Student: The target is a phospholipase A2 domain-containing protein from Eumalacostraca.

Target sequence: MGTKWCGTGNAAENPSDLGPLKNLDACCRDHDLCPDDLEPGQSRHNITNDTPFTMSHCDCNEAFRACLKAEGSGAAKEVGIAFFSTGLFQCYRLAPPTHACTKWAGMLTQACQEYKFGTSGELRWQVFDMAAFE

Starting nanobody, numbered sequentially: EVQLVESGGGLVQTGGSLRLSCTASGSISRFYAMGWYRQVPGTQYELVAGIISSGRTNYEDSVKGRFTISRDNAKNTLYLQMNSLKPEDTGMYYCAGFDPEEFTLSWGQGTQVTVSS

The two are predicted to dock like this:
């Protein structure tokens, strides 16, 4: 698809090695280089990534969303839909405990779009579904 | 690259059955996740049923117990068995597949299902 960093693994030899779709590929590269992630089967913060995909910190995913939106091409939208709107991918972050999911969506599986959080002031590491790309 | 083609739609009476097929131009084993998605007239698109490579399935509540998704990698085909059809099931049905290696979501052109009273 004209990128070296989008998809599982990467075909790039170094961080400056980008495919013909340079701006989109740079968004994928920056996401792939997220320093705070869990590989499949890895555990940290009492969280285990039991999916077959790398699970990134939610901040990395939101930076990725913003990058794709700023890039604005049809190819970037397709990547954004695949990553955010299918329901297949999750992220983790420190946040107040979730009480409920108030909205569900997802193109291939259901994923929580909006959460209701506790108000005790406690923060804990949790896994989150992602809101649709739009 | 991989193209998906739906078939098996048609006109059927309430209580009837249909079996939708989705055939791929390449190997469907490349898809980690596949599913059936529909647009009911006057509504948004909604997931009907999904299946991942392990065989685990998920269903929209309104079709649970009536519809069955399955995939046959040898025949490169995804199926949706639809039983006890209702007028509310009328819509355009799309097959979709996600390829994690290419990071692409593929869609078919759709097949029409019409359920008459």
């Amino acid at each position: 698809m004209g990128t070296k960093w989008c998809g599982t693994g990467n075909a790039a030899e170094n961080p400056s090695d980008l495919g013909p779709l340079k701006n989109l590929d740079a968004c994928c590269r920056d996401h792939d280089l997220c320093p705070d992630d869990l590989e499949p089967g890895q555990s940290r913060h009492n969280i285990t990534n039991d999916t077959p995909f790398t699970m990134s910190h939610c901040d990395c995913n939101e930076a990725f969303r913003a990058c794709l939106k700023a890039e604005g091409s049809g190819a970037a939208k397709e990547v954004g839909i695949a990553f955010f709107s299918t329901g297949l991918f999750q992220c983790y972050r420190l946040a107040p405990p979730t009480h409920a999911c108030t909205k569900w969506a997802g193109m291939l599986t259901q994923a929580c779009q909006e959460y209701k959080f506790g108000t005790s002031g406690e923060l804990r590491w949790q896994v989150f579904d992602m809101a649709a790309f739009e | 690259e991989v193209q998906l083609v739906e078939s098996g739609g048609g006109l059927v009476q309430t209580g009837g059955s249909l079996r939708l097929s989705c055939t791929a131009s390449g190997s469907i084993s490349r898809f980690y996740a596949m599913g059936w998605y529909r647009q009911v007239p006057g509504t948004q698109y909604e997931l009907v049923a999904g299946i991942i490579s392990s065989g685990r399935t998920n269903y929209e509540d309104s079709v649970k117990g009536r519809f069955t998704i399955s995939r046959d990698n040898a025949k490169n085909t995804l199926y949706l068995q639809m039983n006890s059809l209702k007028p509310e099931d009328t819509g355009m049905y799309y097959c979709a597949g996600f390829d994690p290696e290419e990071f692409t979501l593929s869609w078919g052109q759709g097949t029409q299902v019409t359920v008459s009273s």

Tutor: All structures and outcomes here are computed predictions, untested by experiment.

Student: Is a nanobody with F to A at position 103 and T to V at position 104 predicted to improve on the start?

Tutor: No, it is a large step backward, with no reliable pose. In CDR3, F103 rests against target G7, V79, A82, F83 and F89, and T104 against target M1. Alanine probably leaves that hydrophobic patch uncovered, though neither mutation is tested alone.

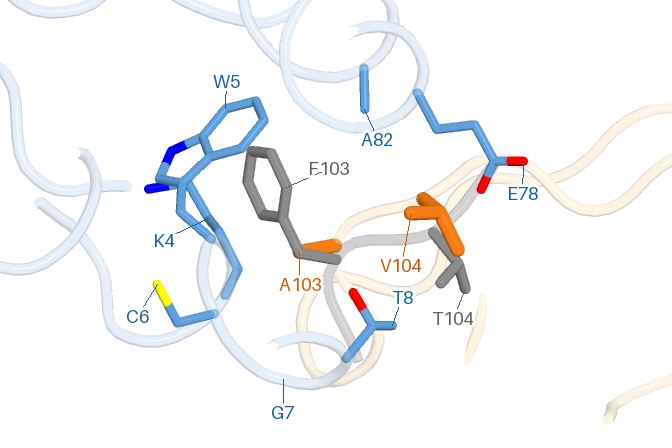
Binder A103 and V104 near target G7 and A82, with old side chains gray, new ones orange and target residues blue. Throughout, dashed lines are the polar contacts of just the one model drawn; only those that persist from model to model count as bonds in the text.

Student: Which way do F to Y at position 98 and L to I at position 105 move predicted binding?

Tutor: Sharply downward, leaving the placement uncertain. In CDR3, F98 meets target A82, L88 and F89, while L105 meets target T86, M107 and L108. An added hydroxyl or a relocated branch may fit this largely nonpolar surface poorly.

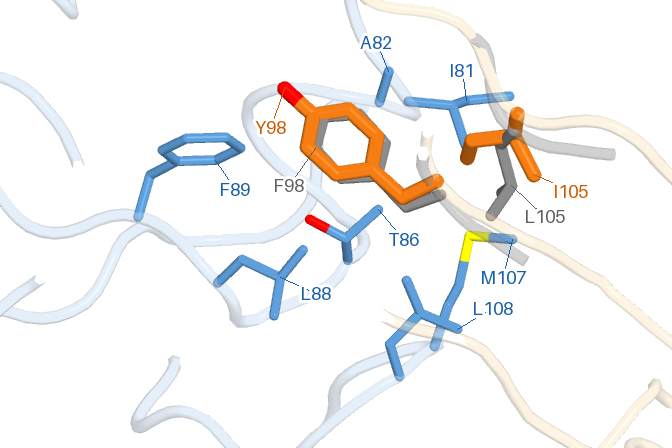
Binder Y98 and I105 near target L88, F89 and M107.

Student: Where does a design with F to L at position 98 and F to N at position 103 stand?

Tutor: Far behind in the predictions, without a dependable pose. Both rings beside target A82 and F89 disappear, and smaller leucine and polar asparagine probably cannot replace their packing.

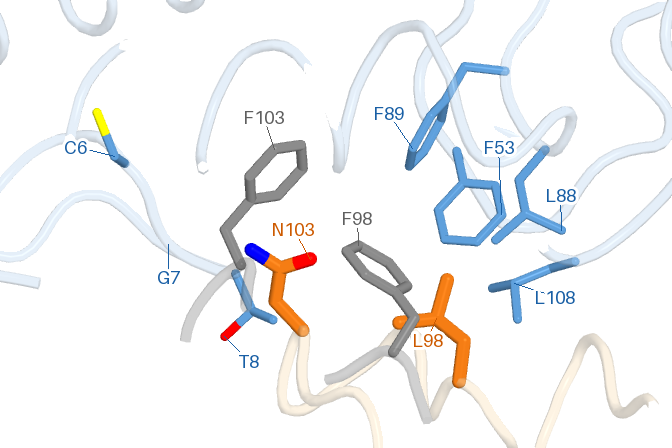
Binder L98 and N103 near target G7, L88 and F89.

Student: Do I to K at position 52, S to D at position 54 and E to D at position 101 improve predicted binding?

Tutor: Yes, and this becomes the parent sequence for further mutations. In CDR2, K52 grazes target L88, whereas I52 has no steady partner, and position 54 has none either way. In CDR3, D101 still brushes target G7 and T8 but no longer C6. Such faint contacts don't explain the gain.

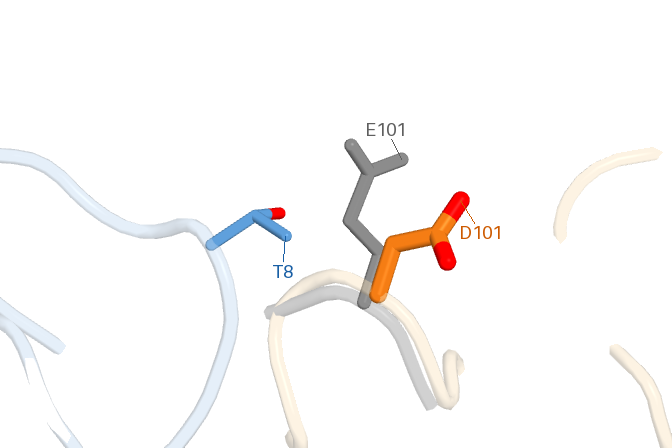
E to D at binder position 101, near target T8.

Student: In what direction do G to F at position 50 and A to Y at position 96 take predicted binding?

Tutor: Steeply downward. Both original residues only skim target L108. F50 now reaches target T109 and Q110, and Y96 hydrogen-bonds to the target's L108 backbone. But the pose shifts, and binder A33, Y37 and L47 lose their packing against target L88, M107 and L108, respectively. The added bulk seems to displace existing contacts.

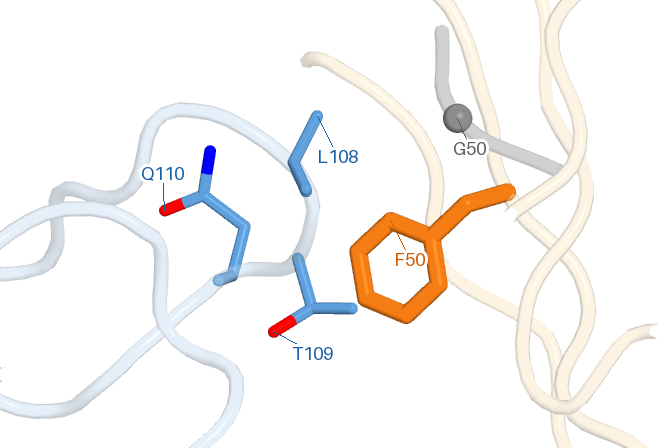
G to F at binder position 50, near target L108, T109 and Q110.

Student: Where do F to N at position 98 and T to I at position 104 leave the design?

Tutor: Far behind the parent sequence, with no clear predicted pose. T104 hardly reaches target M1, so the likelier cause is trading F98's ring for a polar amide beside target L88 and F89.

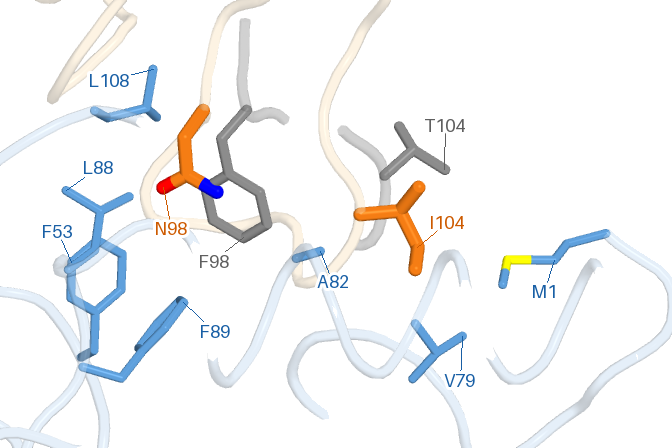
Binder N98 and I104 near target M1, L88 and F89.

Student: Is N to H at position 58 with F to Y at position 98 a predicted improvement?

Tutor: No, a large setback, with no trustworthy placement. N58 in CDR2 lies against target T109, where histidine may fit differently. Tyrosine again brings a hydroxyl toward F98's nonpolar partners. Either could be responsible.

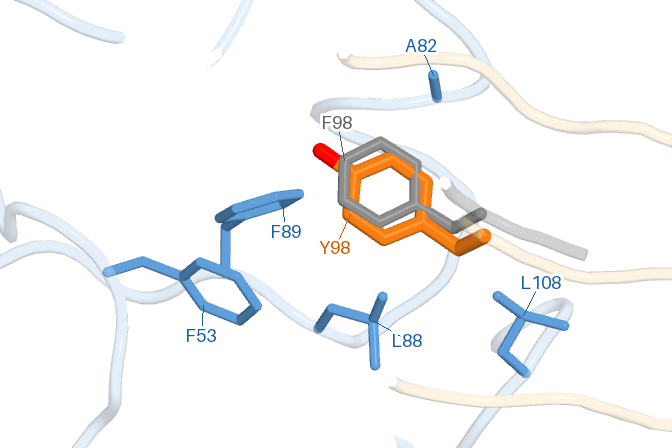
F to Y at binder position 98, near target A82, L88 and F89.

Student: How does predicted binding move with N to T at position 58 and F to H at position 103?

Tutor: Upward, and both carry forward. Position 58 switches from target T109 to Q110, while H103 leaves the hydrophobic patch for target T3. The pose shifts: binder A33 gains target L108, and framework Y45 gains target S85 and a backbone hydrogen bond with target G106. These may outweigh the losses, which include binder F98 and P100 parting from target A82 and F53. Neither mutation earns the credit alone.

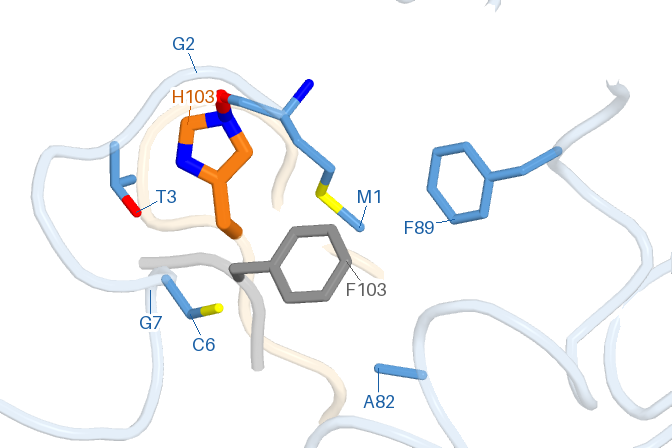
F to H at binder position 103, near target T3, A82 and F89.

Student: Where does a design with G to P at position 50, G to N at position 97 and E to S at position 102 stand?

Tutor: Far behind, by prediction, and its pose is unresolved. Both glycines lightly touch target L108, while E102 has no steady partner. Proline restricts the backbone and asparagine needs room, so the glycine mutations are plausible causes.

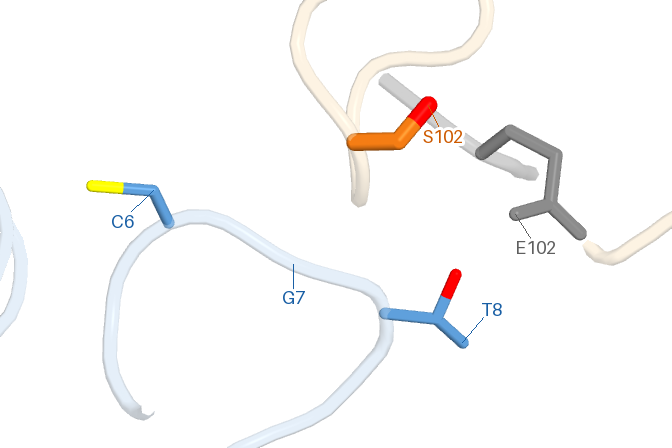
E to S at binder position 102, with target C6, G7 and T8.

Student: Are E to R at position 102 and H to F at position 103 expected to improve on the parent sequence?

Tutor: Yes, and both are kept. F103 leaves target T3 and regains G7, V79, A82, F83 and F89. Binder F98 exchanges target F53 for A82, and binder L105 adds target I81. Restored hydrophobic packing probably helps, although R102, still without a steady contact, may contribute.

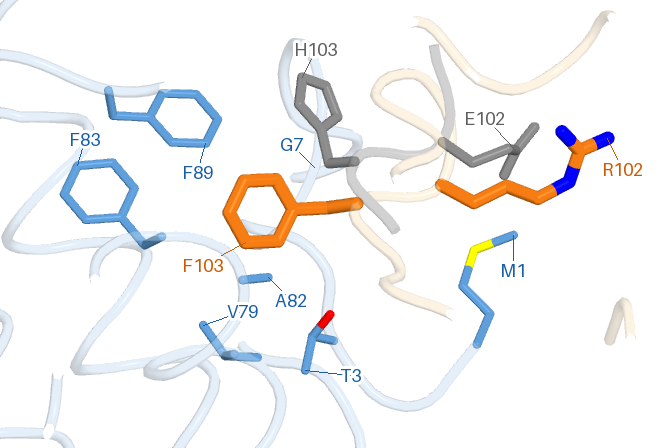
Binder R102 and F103 with target V79, F83 and F89.

Student: Which way does predicted binding go with Y to F at position 32, F to Y at position 103 and L to P at position 105?

Tutor: Far downward, with no credible pose. Y32 in CDR1 meets target P52, F53 and L88, and loses its hydroxyl, while F103 gains one beside nonpolar partners. Proline may distort CDR3 and sacrifice L105's packing against target I81, A82, T86 and M107. These effects can't be separated.

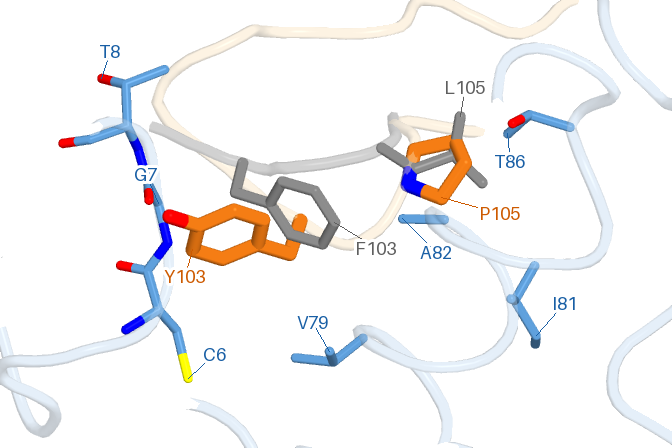
Binder Y103 and P105, overlaid on the earlier pose, near target V79, I81 and A82.

Student: Where do F to P at position 98 and L to V at position 105 put the design?

Tutor: Far behind, lacking a settled predicted pose. Both side chains shrink, probably loosening the packing around their shared target partner A82, and proline also constrains the loop.

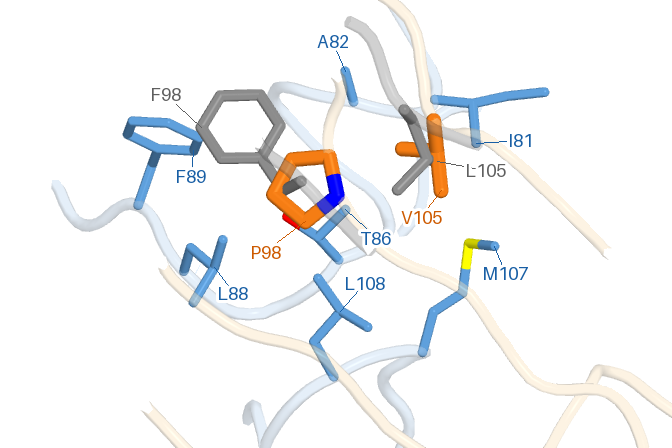
Binder P98 and V105, overlaid on the earlier pose, near target A82, T86 and F89.

Student: Is A to K at position 33 with D to H at position 101 a predicted improvement?

Tutor: No, a big step backward, with doubtful placement. A33 in CDR1 nestles against target L88 and L108, an unlikely home for a long, charged lysine. D101 only grazes target T8, so its mutation seems less suspect.

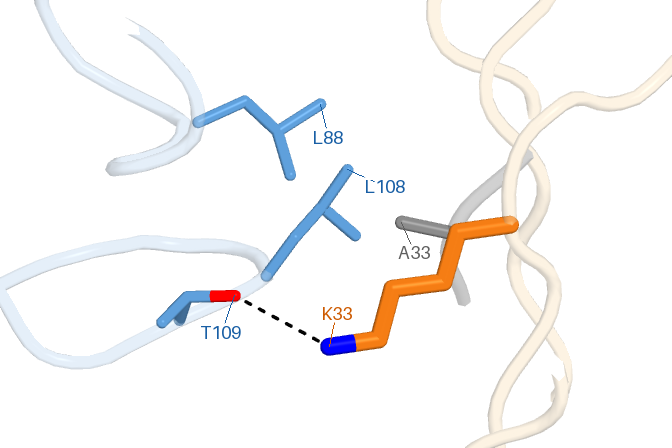
A to K at binder position 33, near target L88 and L108.

Student: In what direction do A to F at position 33 and K to L at position 52 move modelled binding?

Tutor: Strongly downward, again without a reliable pose. Phenylalanine suits the target's leucines chemically, so size may be the problem at position 33. Replacing K52, which skims target L88, could also matter.

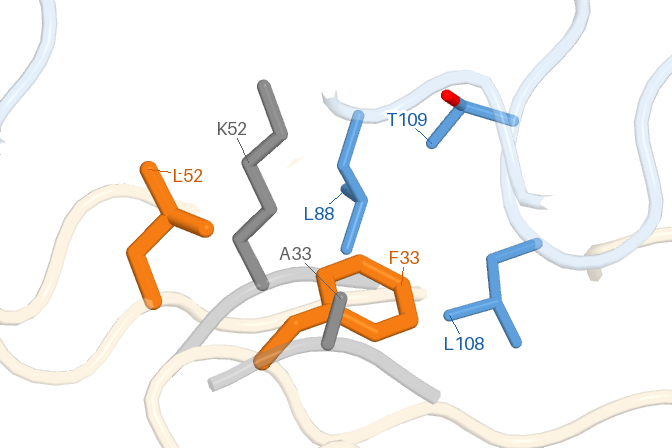
Binder F33 and L52 near target L88 and L108.

Student: How does a design with Y to V at position 32 and T to Y at position 58 compare with the parent sequence?

Tutor: It is predicted to fall far behind, its placement unclear. Valine probably cannot span target P52, F53 and L88 as Y32 does. Bulky tyrosine may also disrupt T58's hydrogen bond to target T109 and its packing against Q110.

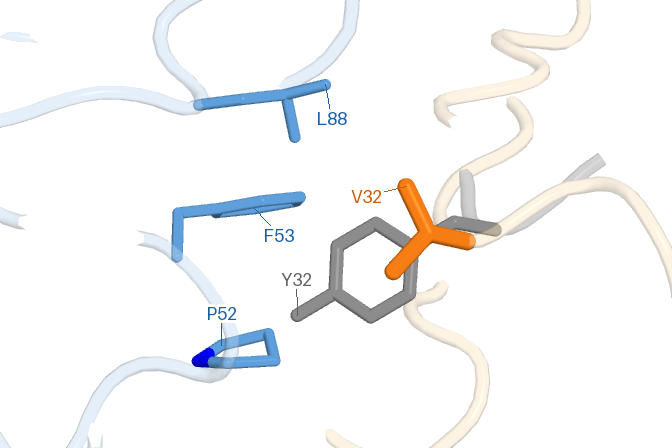
Y to V at binder position 32, near target P52, F53 and L88.

Student: Which design is best overall?

Tutor: The one carrying K52, D54, T58, D101 and R102, with F103 restored. It is predicted to be far better than the start, with a confidently modelled interface.

Its sequence: EVQLVESGGGLVQTGGSLRLSCTASGSISRFYAMGWYRQVPGTQYELVAGIKSDGRTTYEDSVKGRFTISRDNAKNTLYLQMNSLKPEDTGMYYCAGFDPDRFTLSWGQGTQVTVSS

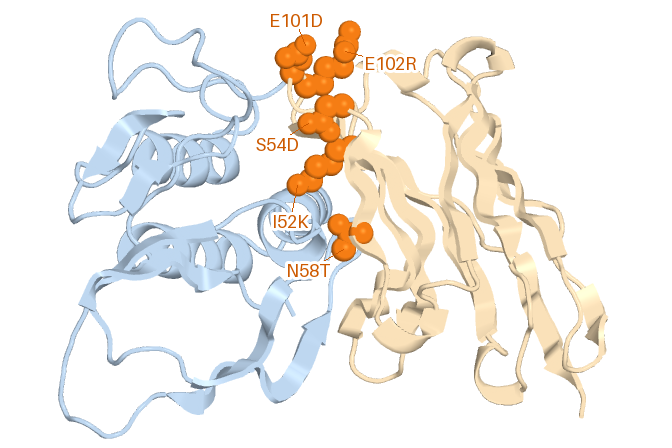
The final complex, with the target pale blue, the binder pale orange and side chains differing from the start as orange spheres.

Student: What does this target want from a binder?

Tutor: The predictions favor a hydrophobic CDR3, with F98 against target A82, L88 and F89, F103 against the patch around target V79 and F83, and L105 against target I81 and M107. Histidine at 103 also appears in an improved design, with a shifted pose.

Around that core, they favor aromatic Y32 over target P52 and F53, small A33 against target L88 and L108, and compact, polar T58 hydrogen-bonding to target T109. Framework Y37, Y45 and L47 hold the target's loop from G106 to Q110. Charged residues are accommodated at binder positions 52, 54, 101 and 102, which make little contact.

Because the mutations come in groups, single-position lessons remain inferences. Still, the predictions argue against replacing binder F98 or L105, enlarging positions 33, 50 or 96, or introducing prolines at the interface.